# Nanobody mutations against an Alphaproteobacteria HPt domain-containing protein

The target is an HPt domain-containing protein from an Alphaproteobacteria bacterium: MNDGNGKTADGPGAQIFSPPNSVRQKVTGSGGPTPEMLAKADAAIKKMTEDYPSWAINEVDRLGELIQLEADDQKGDQERLKEAYKLSHDMRGQGGSFGYPMITGVAGSFCNFVNSLDAIDGKAVDILQAHVKAMRAVLQNRIAGDGGPIGAKILDGLNKAVAKYAASKG

The starting nanobody, numbered sequentially rather than by an antibody scheme: QVQLQESGGGLVQAGGSLRLSCVASGRVPPSMAYVWFRQAPGKERKFVAAIRYKLTDYAESVKGRFTISRDNAKNTVHLQMNSLKPEDTAVYYCHSIDREEKAHYWGKGTQVTVSS

Structure prediction before any mutation:
């Protein structure tokens, strides 16, 4: 971008500080971060990471509400699924950055499944509910990381359910 | 590669409100976290509020009075400051953190003055 005049380039060549240069050449005093400010900023972000599961459970509960579909309200069901897709897509993008790649994986599967549906039936609802239940379990039990063998079994089970559903439509 | 520009500071009477903005330009990833700091005359910079995605945190002295929010479409973070007190007088700085690139960015600051 512009203004590549940084204070000090520490670290690997692929990582770049690109600070605004608004005060460096004007002798305006304390315009940039000190090591102490960097540490305070990092600590605040770490604290937010620790709070992620409690916050994210609320998002999963909303997702569960959105997939409460009604057989006699096709237009309402479609609007709720559209919102469910958007919410799960956001969760897919967030999970890994907070240390919960299982959320990225399950929300990604949810996203892809919703996007693959032409019409919605009871089996599709059951599969969506299984995804929500899996995400809730991951967050309630604070299963960080890839969840090991248990995480792999959860994802495999969801993948198999989705594949079985797809085969039943063919 | 990210530049930050603060705005919205000014003079306000105690009990009043101000809304600060921090506009980020350049390559701004969705994972970018933002932190507001403030520095009163003769004092060290202190944490005010932080936001990453939808998660927020606040310094105890501003909880219930200040609200941090973001508008991803405009790459803008706001600090809504209500019930302002003279002790809120400071230069407010926007700081951003891209943890994946391990990069920090900051702005010039914007002055907030609260008169009694």
């Amino acid at each position: 971008m512009n203004d590549g005049n940084g204070k000090t380039a520490d670290g690997p060549g692929a990582q770049i500080f690109s600070p605004p240069n608004s005060v460096r050449q004007k002798v305006t005093g304390s315009g940039g971060p000190t090591p102490e400010m960097l540490a305070k900023a990092d600590a605040a972000i770490k604290k937010m990471t620790e709070d992620y599961p409690s916050w994210a459970i609320n998002e999963v509960d909303r997702l569960g509400e959105l997939i409460q579909l009604e057989a006699d309200d096709q237009k309402g069901d479609q609007e709720r699924l559209k919102e469910a897709y958007k919410l799960s897509h956001d969760m897919r993008g967030q999970g890994g950055s907070f240390g919960y790649p299982m959320i990225t994986g399950v929300a990604g599967s949810f996203c892809n499944f919703v996007n693959s549906l032409d019409a919605i039936d009871g089996k599709a609802v059951d599969i969506l509910q299984a995804h929500v239940k899996a995400m809730r379990a991951v967050l309630q039990n604070r299963i960080a990381g890839d969840g090991g063998p248990i995480g792999a079994k959860i994802l495999d089970g969801l993948n198999k359910a989705v594949a079985k559903y797809a085969a039943s439509k063919g | 590669q990210v530049q930050l520009q603060e705005s919205g500071g000014g003079l306000v009477q105690a009990g009043g409100s101000l809304r600060l903005s921090c506009v980020a330009s350049g390559r701004v990833p969705p994972s970018m976290a933002y932190v507001w700091f403030r520095q009163a005359p003769g004092k060290e910079r202190k944490f005010v509020a932080a936001i990453r995605y939808k998660l927020t945190d606040y310094a105890e002295s501003v909880k219930g009075r200040f609200t941090i929010s973001r508008d991803n479409a405009k790459n803008t973070v706001h600090l809504q400051m209500n019930s302002l007190k003279p002790e809120d007088t400071a230069v407010y700085y926007c700081h951003s953190i891209d943890r994946e690139e391990k990069a920090h960015y900051w702005g010039k600051g914007t002055q907030v003055t609260v008169s009694s």

All structures and binding outcomes here are computed predictions, and none comes from an experiment.

## CDR2, CDR1 and CDR3 side chains

Under A50H, in the binder's CDR2, predicted affinity drops sharply from that of the starting design, our initial reference. A50 only grazes target M48, and the histidine variant yields no reliable pose to inspect. The ring may simply be too bulky for this spot.

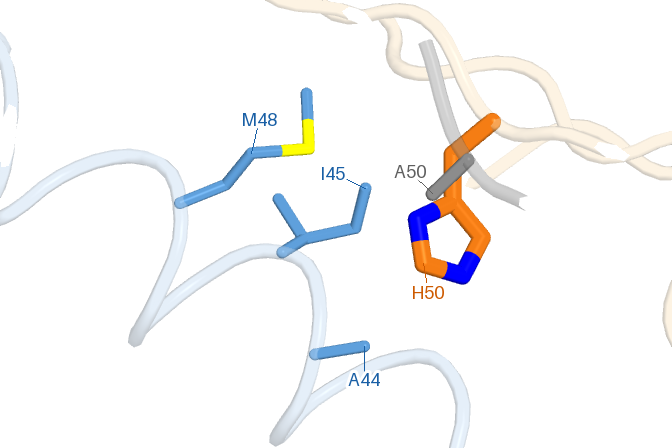
A50H beside target A44, I45 and M48, with the old side chain gray, the new one orange and target residues blue. Throughout, dashed lines are the polar contacts of just the one model drawn; the discussion ignores those that don't recur across predictions.

When A33G/E101V is introduced into the reference, modelled binding holds steady. In CDR1, glycine gives up most of alanine's packing on target I45, while V101 in CDR3 just brushes target N21. The pose shifts: binder R99 gains a salt bridge to target D42, and binder L55 leaves target Y52 and F98. These changes may cancel out, and a tie leaves the reference in place.

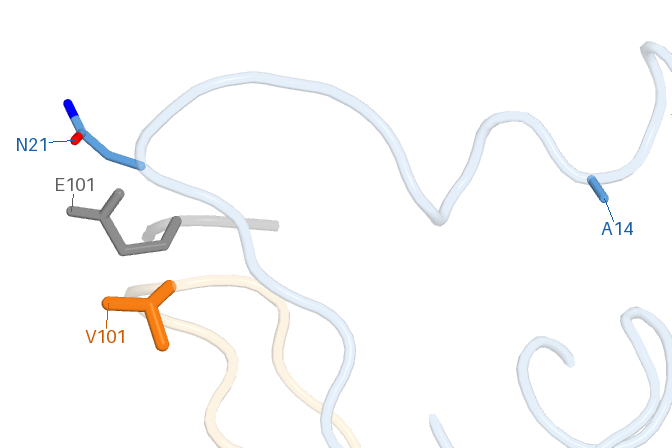
E101V with target A14 and N21.

The Y53F mutation in CDR2 is neutral for predicted affinity. Removing the hydroxyl costs a hydrogen bond to target S97, but the ring still lies against Q94 and F98 and now packs with S97 too. The ring seems to matter more than its hydroxyl.

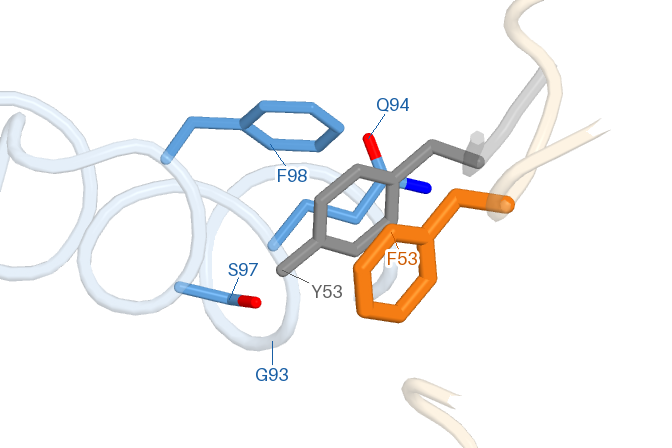
Y53F with target G93, Q94, S97 and F98.

Y105L, in CDR3, is expected to make the binder inferior to the reference. Tyrosine only skims target P20, and leucine has no lasting contact. The pose moves, but losing so light a touch hardly explains the result.

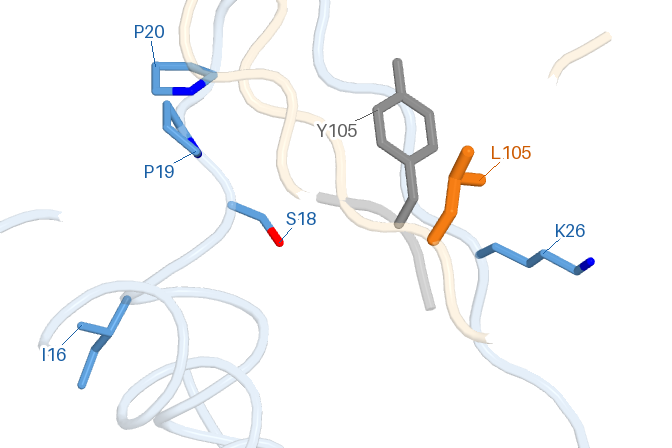
Y105L with target I16, S18, P19, P20 and K26.

V35P in CDR1 leaves computed binding as it is. Valine packs against target I45, whereas proline only grazes A41. Binder R52 also loses hydrogen bonds to target T49 and the S97 backbone, which suggests that neither these bonds nor the valine contact is essential.

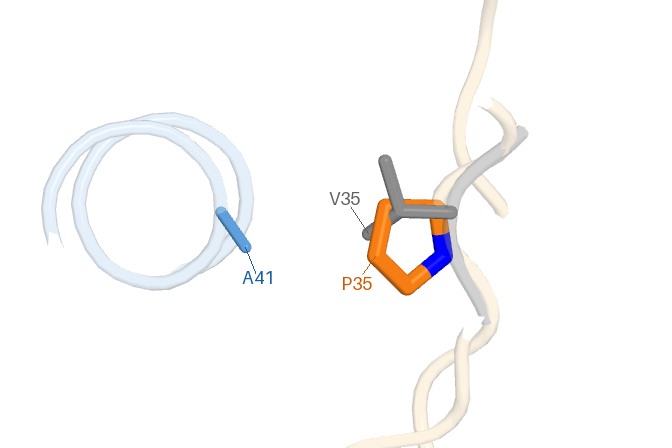
V35P near target A41, with the old binder laid onto the new pose.

Under Y53L/D57E/A103G, predicted affinity goes down. L53 keeps target Q94 and F98 but lacks the ring and the hydrogen bond to S97. E57, in CDR2, retains the salt bridge to target K47 and reaches M48, yet brings its negative charge near D51. G103, in CDR3, loses a faint contact with target F17. Ring loss and charge repulsion are both plausible causes, though neither is isolated.

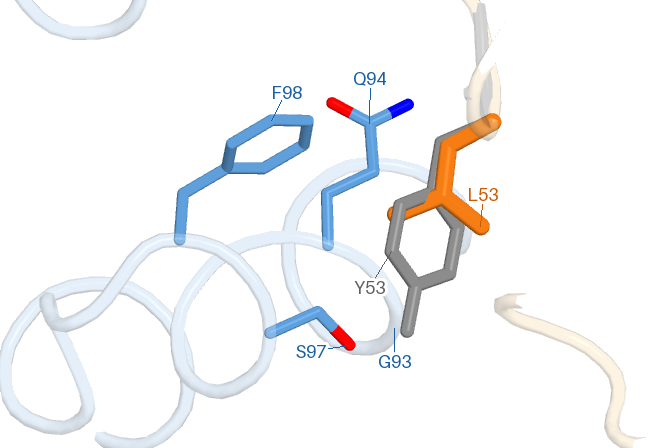
Y53L with target G93, Q94, S97 and F98, the old binder laid onto the new pose.

When Y53E/D57G/Y105W goes into the reference, modelled binding declines steeply, and no dependable pose emerges. Glutamate replaces a ring that rested on target Q94 and F98, glycine cannot form the salt bridge to K47, and tryptophan adds bulk at a marginal contact. Any of these could contribute.

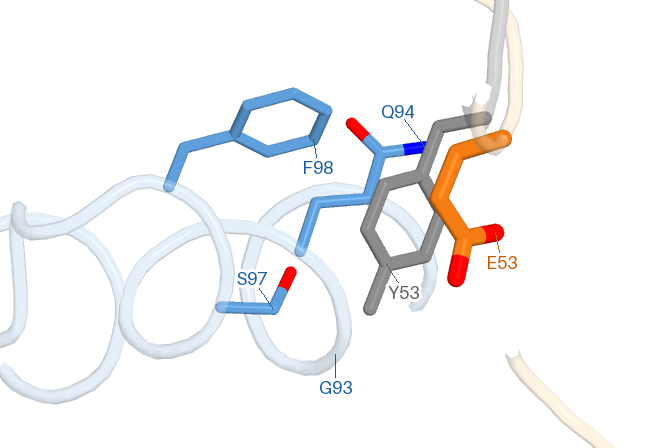
Y53E with target G93, Q94, S97 and F98.

The T56N mutation in CDR2 has essentially no effect on predicted affinity. Both small polar side chains merely brush target M48, so there is probably little to gain or lose. Binder R99 slips off target I45 at no evident cost.

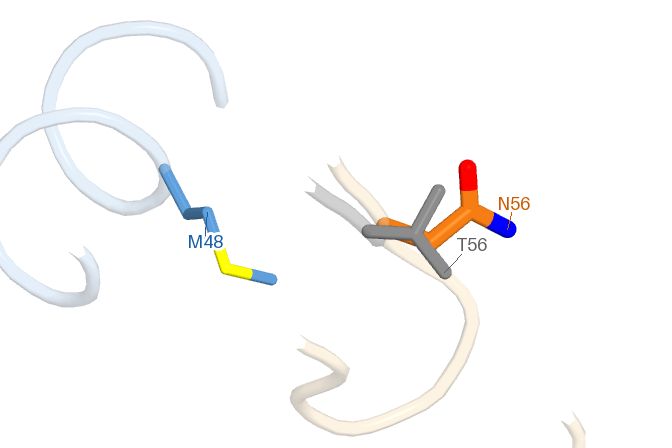
T56N beside target M48.

A33V is expected to make the binder superior to the reference, and this variant takes over that role. Like alanine, valine packs against target I45, and its branched hydrophobic side chain plausibly covers the isoleucine more fully. In the shifted pose, binder F47 reaches target K40 and binder L55 reaches D51. The gain comes even though binder D57 loses its salt bridge and binder F37 and H95 leave target A41.

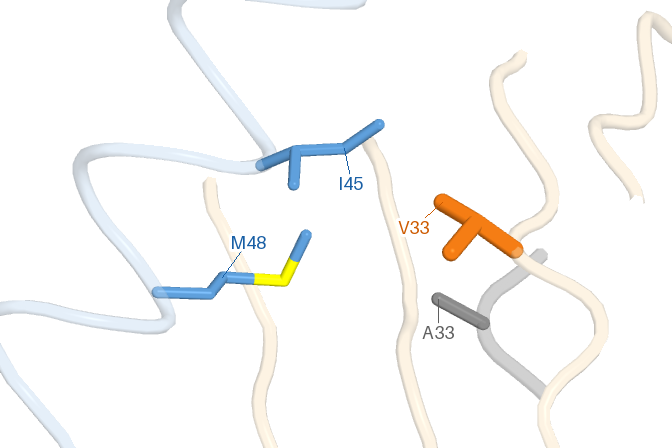
A33V with target I45 and M48.

## CDR2 along the target's K47 to W55 stretch

R27Y/D57R greatly weakens computed binding relative to the new reference. Position 27, in CDR1, makes no stable contact either way. R57 adds packing on target M48 and a salt bridge to D51, but puts a positive charge beside K47. That repulsion may outweigh the new contacts, although an indirect effect of R27Y cannot be excluded.

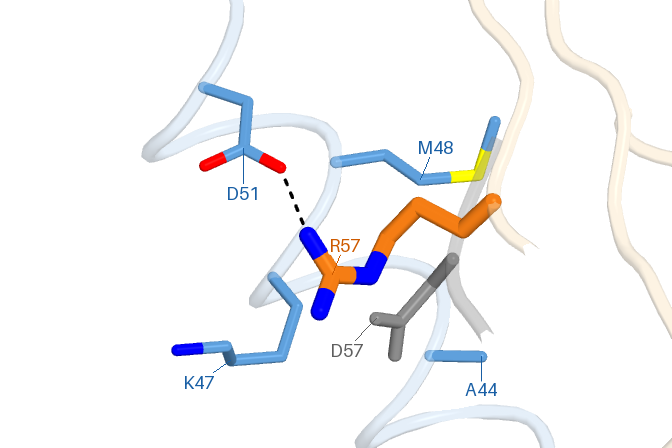
D57R with target A44, K47, M48 and D51.

Under L55Y/A103E/Y105E, predicted affinity falls. In CDR2, L55 nestles among target M48, D51, Y52, W55 and F98. Tyrosine gains a hydrogen bond to Q94 but gives up M48 and D51, and binder K54 comes off target W55. The two CDR3 glutamates make little or no contact. A poorer fit at 55 is plausible, but replacing Y105 has already proved costly by itself.

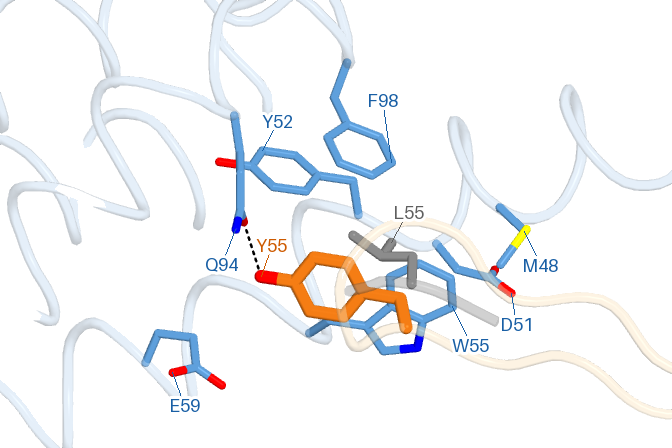
L55Y with target M48, D51, Y52, W55, Q94 and F98.

When L55I alone is introduced, modelled binding declines. Isoleucine keeps target M48, Y52, W55 and F98 but loses D51, and binder F47 leaves target K40. Since the two side chains are isomers, this patch appears to select for shape as well as hydrophobicity, with branching next to the backbone fitting less well.

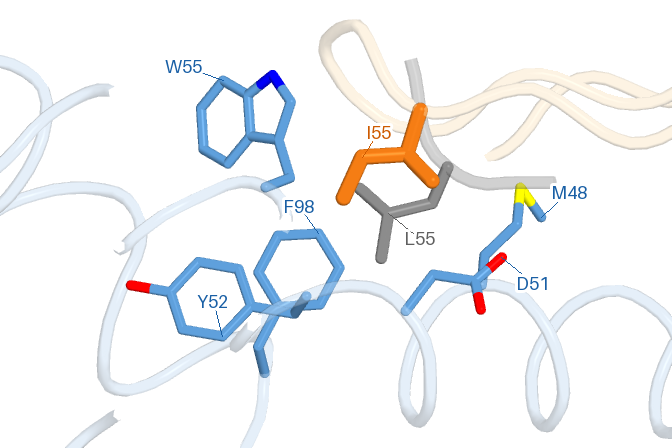
L55I with target M48, D51, Y52, W55 and F98.

## Around target S97, F98 and I45

The P29L/R52S/E101Q combination enhances predicted affinity and joins V33 in the reference. In CDR2, serine keeps arginine's packing on target M48 and F98 while dropping its hydrogen bonds to T49 and S97. Other binder residues step in: Y53 packs against target G93 and bonds to S97, and R99 moves from target I45 to the S97 backbone. Positions 29 and 101 have no stable contacts. Removing the long arginine may let the loops settle better, but R52S is not tested alone.

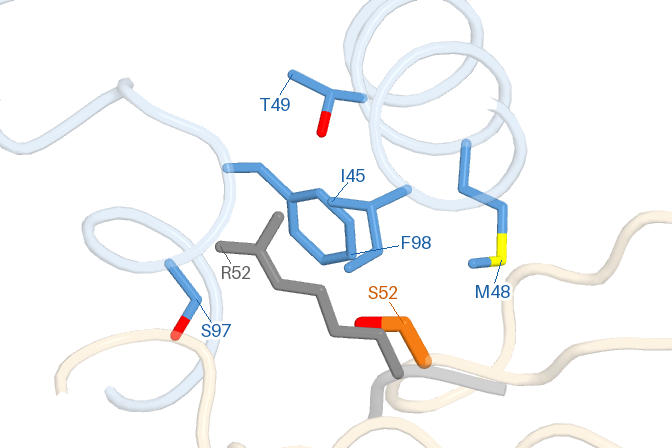
R52S with target I45, M48, T49, S97 and F98.

S31G/Y53D/K54M is expected to leave the binder far inferior to this reference, and no trustworthy pose is found. Beforehand, S31 in CDR1 grazes target S97, Y53 lies across G93, Q94, S97 and F98, and K54 rests on W55. As with the variant containing Y53E, an acid replacing the ring is a likely suspect, though the accompanying mutations could share the blame.

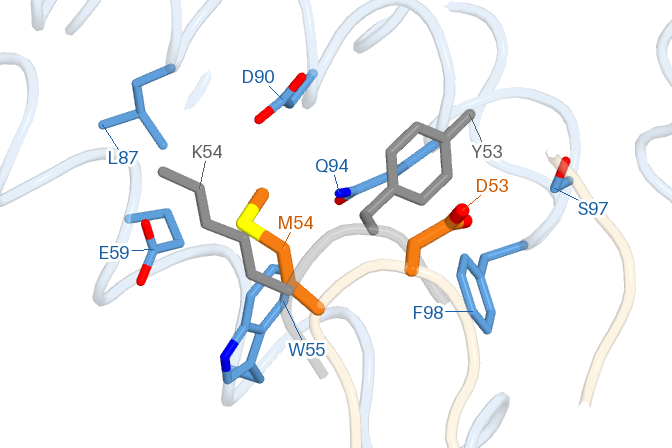
Y53D and K54M with target W55, E59, D90, Q94, S97 and F98.

Q101E, a reversion in CDR3, leaves computed binding unchanged, so Q101 stays. Neither residue holds a contact with the target. This suggests that the earlier gain comes from R52S, P29L or both, with little help from E101Q.

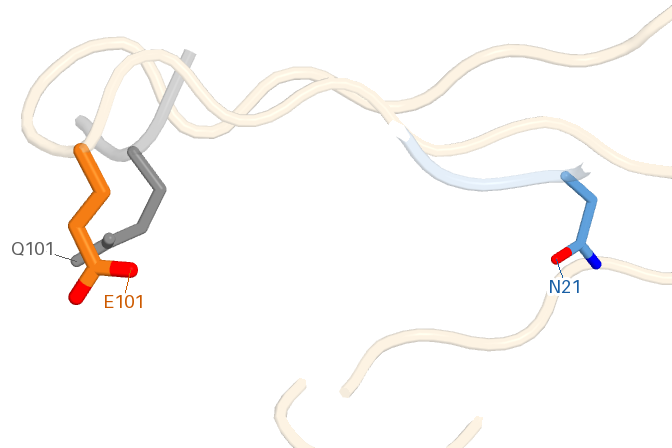
Q101E with target N21.

Under S31E/S52F, predicted affinity goes up, and both mutations enter the reference. E31 only brushes target S97, as serine did. F52 keeps target M48 and F98 and extends to I45 and S97, while binder A50 and D57 close onto M48 and binder R99 returns to I45. An uncharged ring spanning this largely hydrophobic surface is the likelier explanation, although the two mutations are not separated.

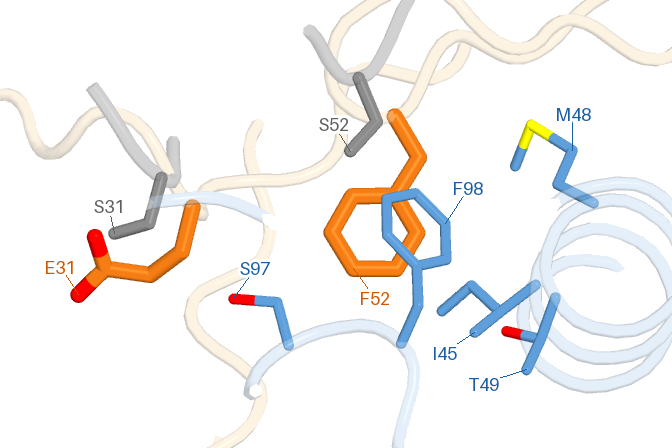
S52F and S31E with target I45, M48, T49, S97 and F98.

When A50I/L55M is added to that reference, modelled binding declines. I50 extends beyond target M48 to A44 and I45, but binder F47 and D57 both lose A44, and D57 also loses M48. M55 touches the same residues as leucine. Crowding at 50 would fit the A50H result, though methionine's greater flexibility could also carry a cost.

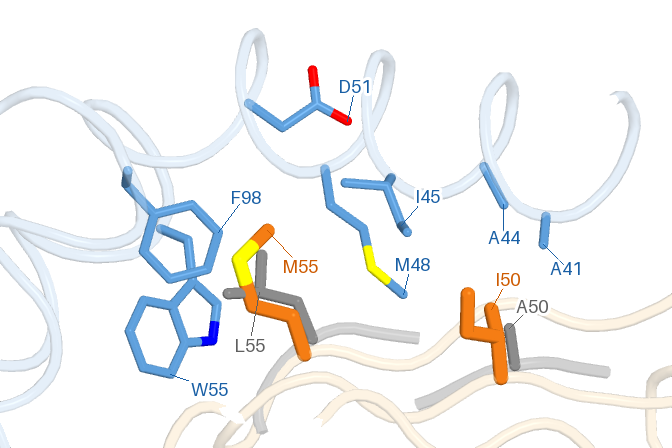
L55M and A50I with target A44, I45, M48, D51, W55 and F98.

The F52L/K54R/H104E combination reduces predicted affinity. L52 holds target M48 and F98 but no longer reaches I45 or S97, and R54 rests on W55 as lysine did. In CDR3, H104 packs against target P33 and L38, whereas glutamate only skims V27, T28 and L38. Thinner packing at 52, 104 or both probably accounts for the loss.

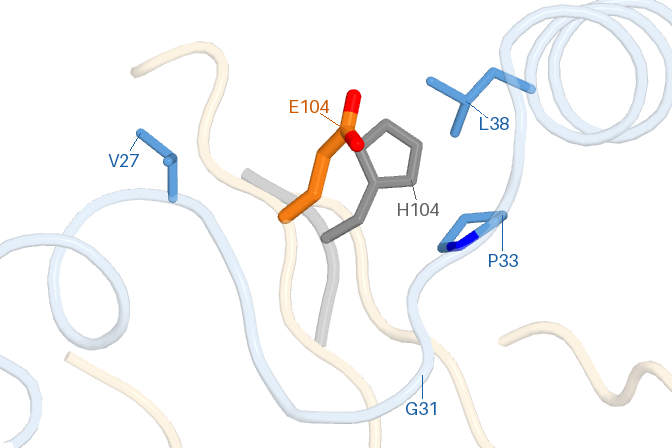
H104E with target V27, G31, P33 and L38.

## The whole interface

The best design overall is the S31E/S52F variant, which carries P29L/S31E/A33V/R52F/E101Q relative to the start. It is predicted to bind far better than the starting nanobody, with a confidently modelled interface.

Its sequence: QVQLQESGGGLVQAGGSLRLSCVASGRVLPEMVYVWFRQAPGKERKFVAAIFYKLTDYAESVKGRFTISRDNAKNTVHLQMNSLKPEDTAVYYCHSIDREQKAHYWGKGTQVTVSS

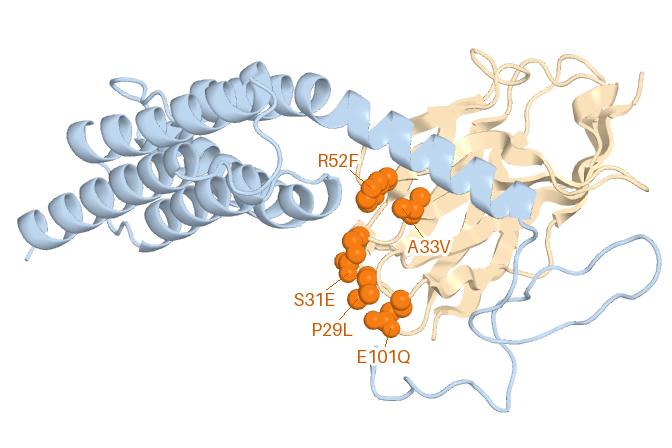
The final complex, with the target pale blue, the binder pale orange and side chains that differ from the start as orange spheres.

The predictions favor a binder that fits closely over the hydrophobic surface formed by target I45, M48, Y52, W55 and F98. CDR2 carries much of this, with phenylalanine at 52, an aromatic ring at 53 and leucine at 55. Tyrosine at 53 adds hydrogen bonds to target G93 and S97, though phenylalanine does as well in the starting design. In CDR1, valine at 33 against target I45 is the one improvement shown by a single mutation.

Around that core, the preferred design keeps binder K54 on target W55, R99 on I45 and the S97 backbone, and H104 on P33 and L38. The binder's framework also takes part, with F37 and R45 on target M37, F47 on K40 and A44, and W106 on Q15, F17, G32 and P33, although no variant tests these positions.

The predictions disfavor isoleucine at binder position 55, added bulk at 50, and replacing Y105 despite its sparse contacts. On the less direct evidence of combined mutations, they also argue against an acid at 53 or 104 and against arginine at 57, beside target K47. Overall, they seem to reward well-shaped packing more consistently than an extra salt bridge or hydrogen bond.